The target was the ATP-dependent Clp protease adaptor protein ClpS from Marinilabiliaceae.

Target sequence: MASYDKKDKKRRQDSENGHDHVLILHNDDVNTFDNVIDALVTFCDHDNIQAEQCATLAHYLGSCEIKRGTLPDLLEIHKMLTAQSLKVSIHQLIGP

Starting minibinder: GDEDEDEEEEAEIKRLQKEALELYRKIRRMLLENPDDKELREKILSVLIEAITYYEAAVYSDDPEEAISYLSKMISLLKDFLASQ

All structures and binding outcomes described here were predicted by computation, and none was measured.

## Mutant 1: Y24F

Binder Y24, in helix 1, rested against target Q53. Changing it to phenylalanine gave a better predicted binder, which became the template. F24 kept Q53 and also reached target E52 and T56, suggesting that the ring fitted this helix more closely without its hydroxyl.

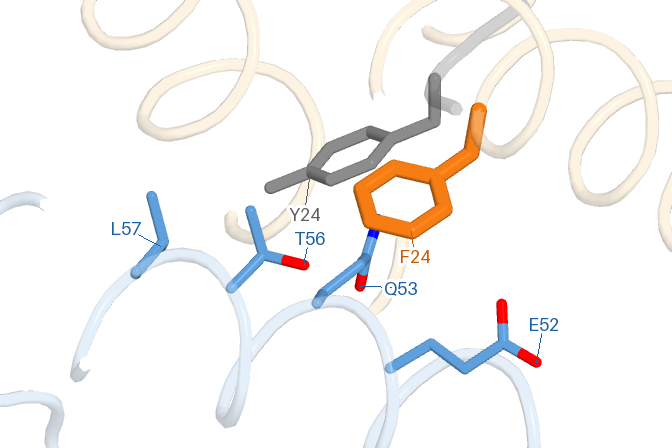
Y24F, with the old side chain in gray, the new in orange, and target E52, Q53, T56 and L57 in blue. Only one of the repeated predictions is pictured each time, with dashes for its possible hydrogen bonds; the discussion ignores those that don't recur across predictions.

## Mutant 2: L45A

In binder helix 2, L45 lay against target Y60 and L61. The alanine mutant was a far poorer predicted binder and had no reliable pose. A methyl group was probably too small to cover this hydrophobic patch.

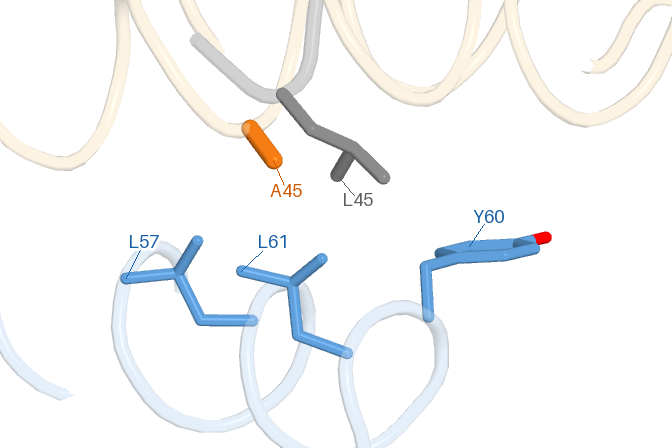
L45A beside target L57, Y60 and L61.

## Mutant 3: Y60E

The binder's own Y60 only grazed target R12. Glutamate here made a poorer predicted binder. E60 held no steady contact, and binder I49 lost its packing against target L57, so the cost may have been indirect.

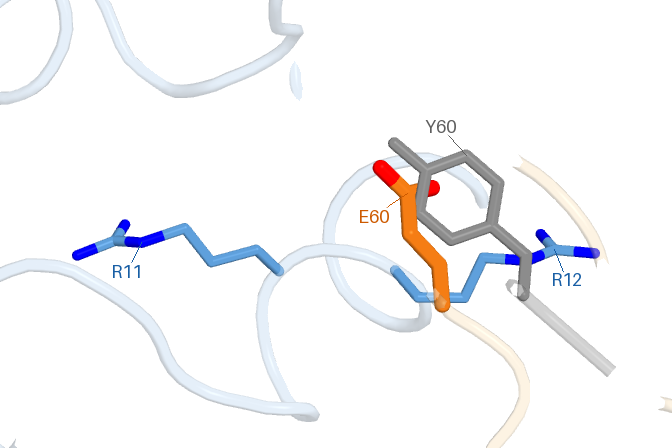
Binder Y60E with target R11 and R12.

## Mutant 4: L31R, L48W and I52Y

Binder L31 touched target Y60, L48 brushed target T56 and L57, and I52 sat against target Q53 and L57. Together, the changes produced a far poorer predicted binder that could not be placed with confidence. Larger rings may have crowded the target helix, though no change was tested alone.

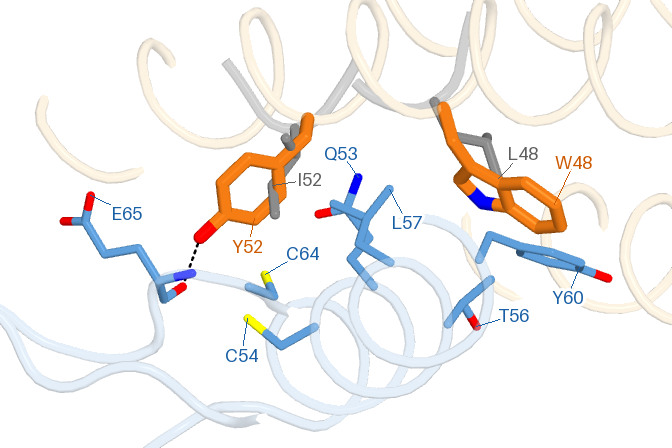
I52Y and L48W near target Q53, C54, T56 and L57.

## Mutant 5: R25Q, L45I and I49A

Binder R25 formed a salt bridge with target E52, while binder L45 and I49 between them covered target L57, Y60 and L61. This mutant was a much poorer predicted binder, with no dependable pose. The lost charge, the altered hydrophobic packing or both could have been responsible.

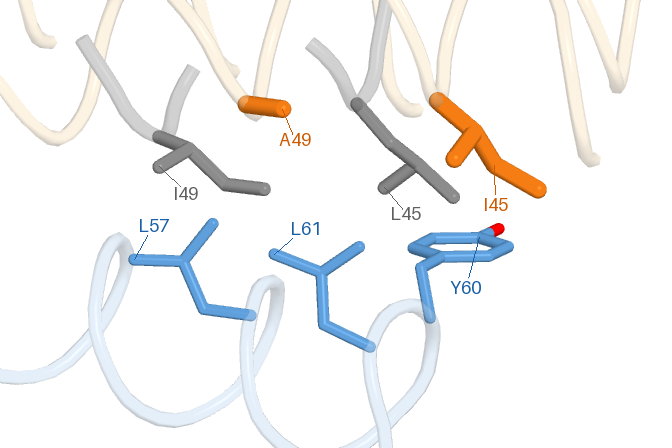
Binder L45I and I49A with target L57, Y60 and L61.

## Mutant 6: R25W, L31I and E56K

In the template, R25 paired with target E52, L31 met target Y60, and E56 lightly touched target Q50. Replacing all three gave a far poorer predicted binder whose placement was uncertain. Removing the salt bridge was one plausible cause, inseparable from the other changes.

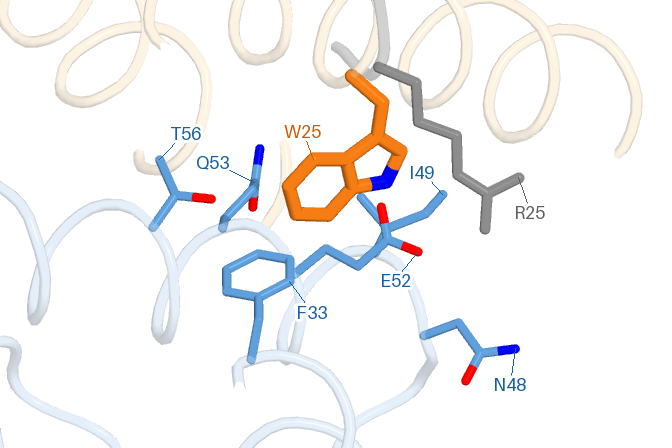
R25W laid onto the template's pose, near target F33, I49, E52 and Q53.

## Mutant 7: R28M

Binder R28 made only glancing contact with target F33, E52 and T56. With methionine, the design was a far poorer predicted binder and lacked a convincing pose. Such light contacts did not explain so large a loss, although positive charge near target E52 may have mattered.

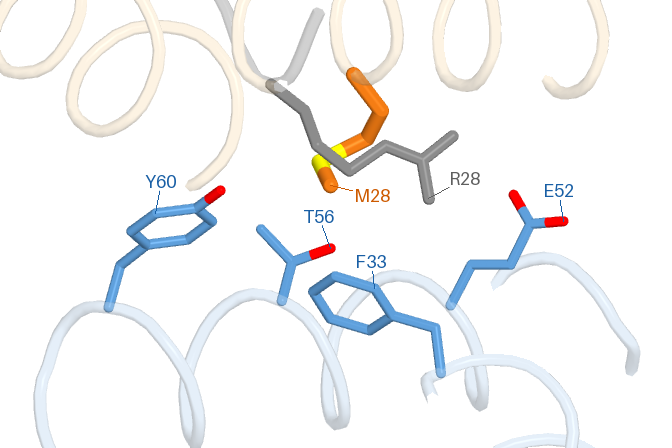
R28M with target F33, E52, T56 and Y60.

## Mutant 8: I52H

Binder I52 packed against target Q53 and L57. Histidine yielded a far better predicted binder, and this became the template. H52 kept both contacts and added a hydrogen bond to Q53. Elsewhere, binder E56 gained a hydrogen bond to target Q50 and binder Y55 reached Q53, while binder I49 lost target L57. A compact polar ring probably suited this site because it could both pack and pair with the glutamine amide.

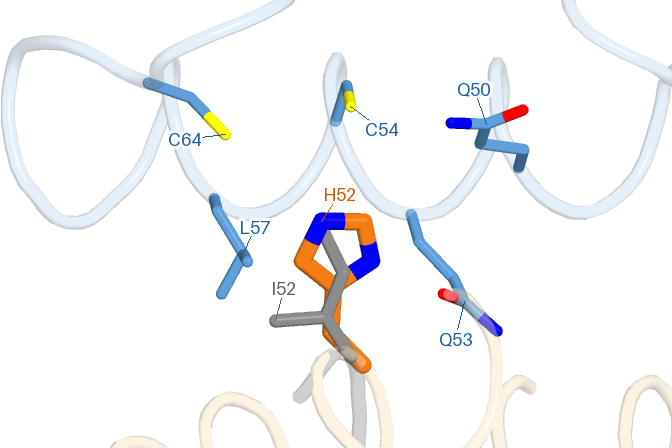
I52H among target Q50, Q53, C54 and L57.

## Mutant 9: H52W

Binder H52 hydrogen-bonded to target Q53 and leaned on L57. Tryptophan made the design a far poorer predicted binder, and no trustworthy pose emerged. The double ring was probably too bulky to reproduce histidine's fit and hydrogen bond.

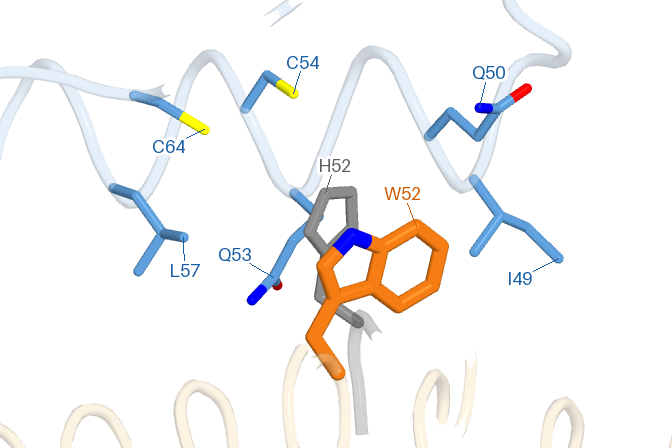
H52W among target Q50, Q53, C54 and L57.

## Mutant 10: E56L

Binder E56 formed a hydrogen bond with target Q50. The leucine mutant was a comparable predicted binder, so the template stayed. L56 packed against Q50, while binder Y60 lost its own hydrogen bond to that residue. Either packing compensated or these bonds contributed little.

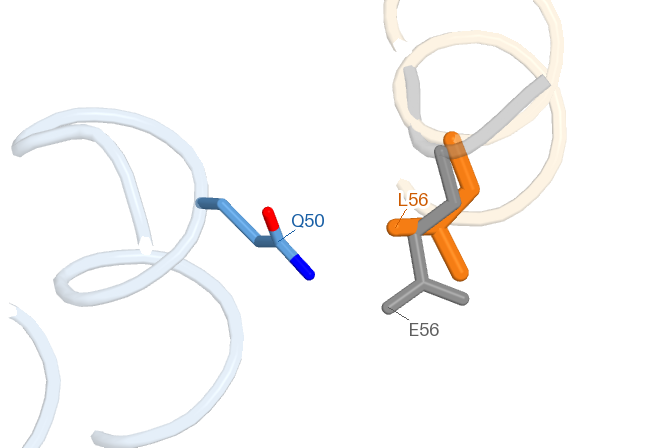
E56L beside target Q50.

## Mutant 11: L32E, S46R and Y60E

Binder L32 skimmed target Y60, S46 had no steady partner, and binder Y60 hydrogen-bonded to target Q50. The combination was a better predicted binder and became the template. E32 still skimmed target Y60, and neither R46 nor E60 held a contact, so the contacts did not explain the gain. Y60E alone had hurt an earlier template; its effect may have depended on context or been outweighed here.

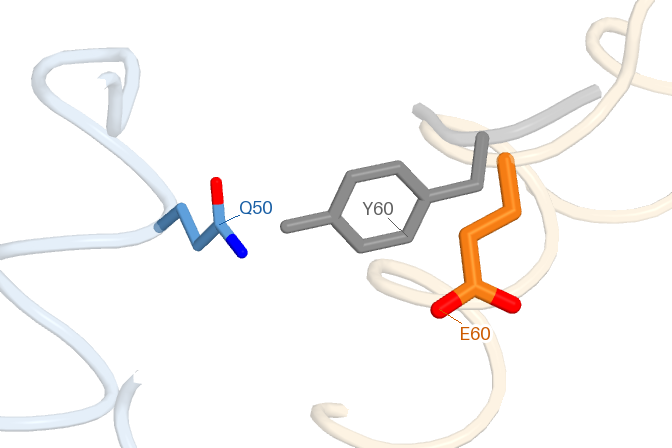
Binder Y60E beside target Q50.

## Mutant 12: R41A

Binder R41 donated a hydrogen bond to the backbone of target Y60. Alanine left predicted binding about the same and was not kept. A41 had no lasting contact, which suggested that the bond was dispensable.

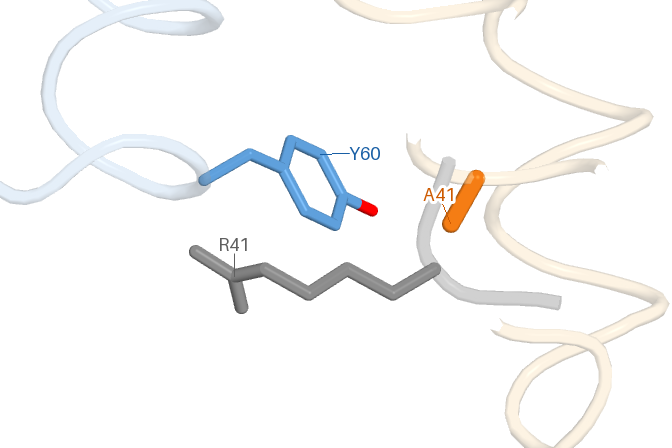
R41A with target Y60.

## Mutant 13: D4G, T53L and S69K

Binder D4, T53 and S69, in helices 1, 2 and 3 respectively, had no stable target contacts. Their replacement gave neither a better nor a poorer predicted binder, and the template stood. The new residues did not engage the target either, probably explaining the neutral result.

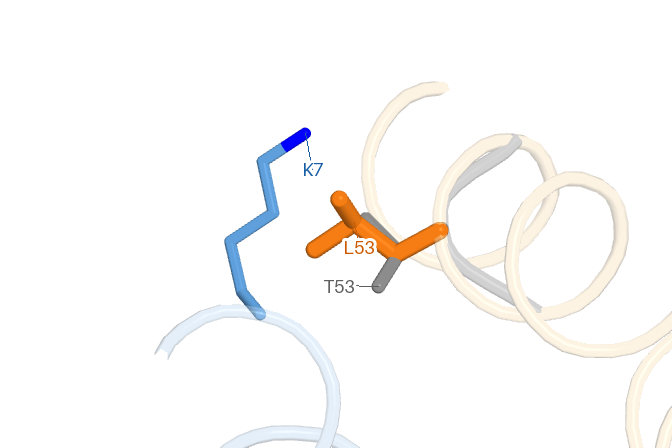
T53L near target K7, with the old binder laid onto the new pose.

## Mutant 14: E42T

E42, in binder helix 2, made no consistent contact with the target. The threonine mutant was a similar predicted binder and was set aside. The pose shifted, but T42 likewise found no partner.

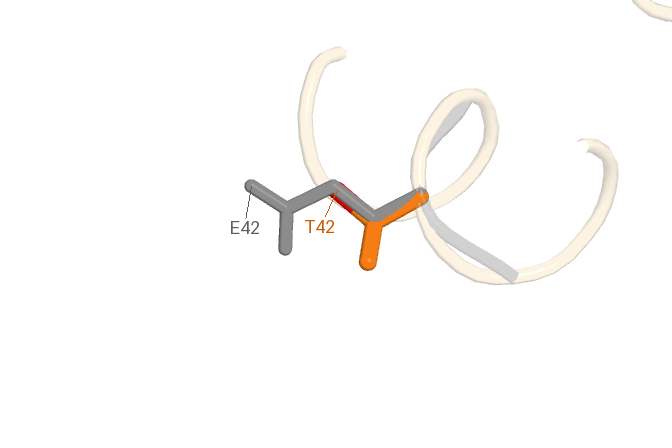
E42T, with the old binder laid onto the new pose and no target residue close enough to draw.

## Mutant 15: I44T

Binder I44 also lacked a steady target contact. Predicted binding was essentially unchanged with threonine, and the template was retained. T44 stayed off the target, but the pose moved: binder F24, for example, lost target T56 and gained target I49. Such exchanges may have balanced out.

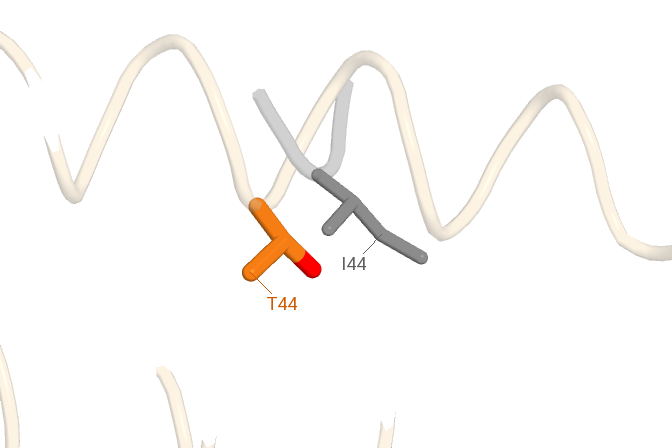
I44T, with no target residue close enough to draw.

## Mutant 16: R41I

The template's R41 hydrogen-bonded to the backbone of target Y60. Isoleucine gave a roughly equivalent predicted binder and was not adopted. I41 made no steady contact, while binder F24 gained target E52 and binder V59 gained target Q50. As with alanine, the backbone bond appeared unnecessary.

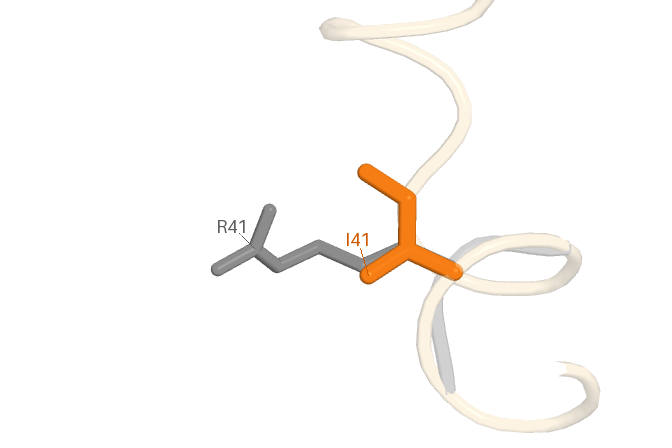
R41I, with the old binder laid onto the new pose and no target residue near enough to show.

## Mutant 17: E32R

Binder E32 made slight contact with target Y60. Reversing its charge produced a comparable predicted binder, leaving the template in place. R32 touched Y60 just as lightly, so the sign of the charge seemed unimportant at this edge.

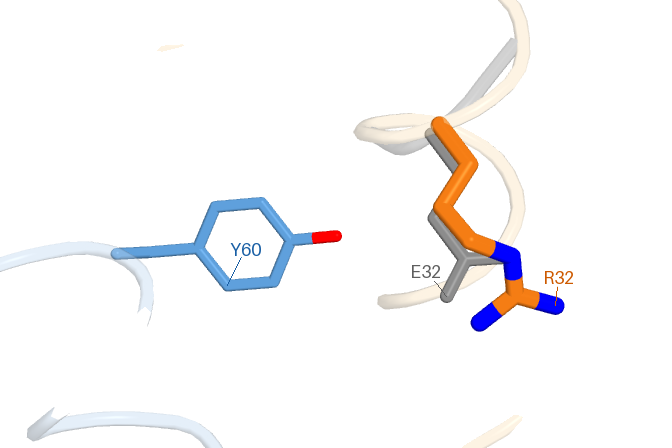
E32R near target Y60, with the old binder laid onto the new pose.

## The best design and what the target favored

Mutant 11 was the best design and a far better predicted binder than the start, with a confidently modelled interface. It carried Y24F, L32E, S46R, I52H and Y60E.

Final sequence: GDEDEDEEEEAEIKRLQKEALELFRKIRRMLEENPDDKELREKILRVLIEAHTYYEAAVESDDPEEAISYLSKMISLLKDFLASQ

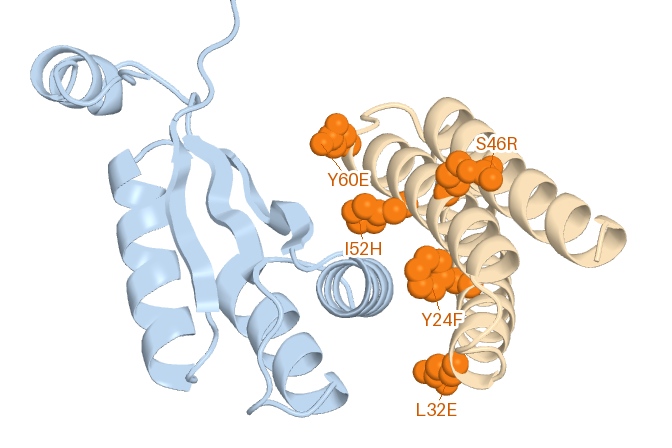
The final complex, with the target in pale blue, the binder in pale orange and the changed side chains as orange spheres.

The predictions favored two binder rings around target Q53: phenylalanine at position 24 for packing, and histidine at 52 for packing plus a hydrogen bond. Binder L31, L45 and I49 covered target Y60 and L61 with aliphatic side chains, while binder R25 and R28 supplied positive charge to target E52. Among these five, single changes supported only leucine at 45 and arginine at 28 directly. Binder Q17, L21 and Y55 lay against target I49, with Y55 also hydrogen-bonding to target D47, but none was varied.

The predictions argued against alanine at binder position 45, methionine at 28 and tryptophan at 52, and more tentatively against losing R25. Binder positions 32, 41, 42, 44 and 56 tolerated the changes tried, so not every modelled hydrogen bond needed preserving. Overall, they favored hydrophobic cover for target Y60 and L61, arginine near target E52, and a compact hydrogen-bonding partner for target Q53.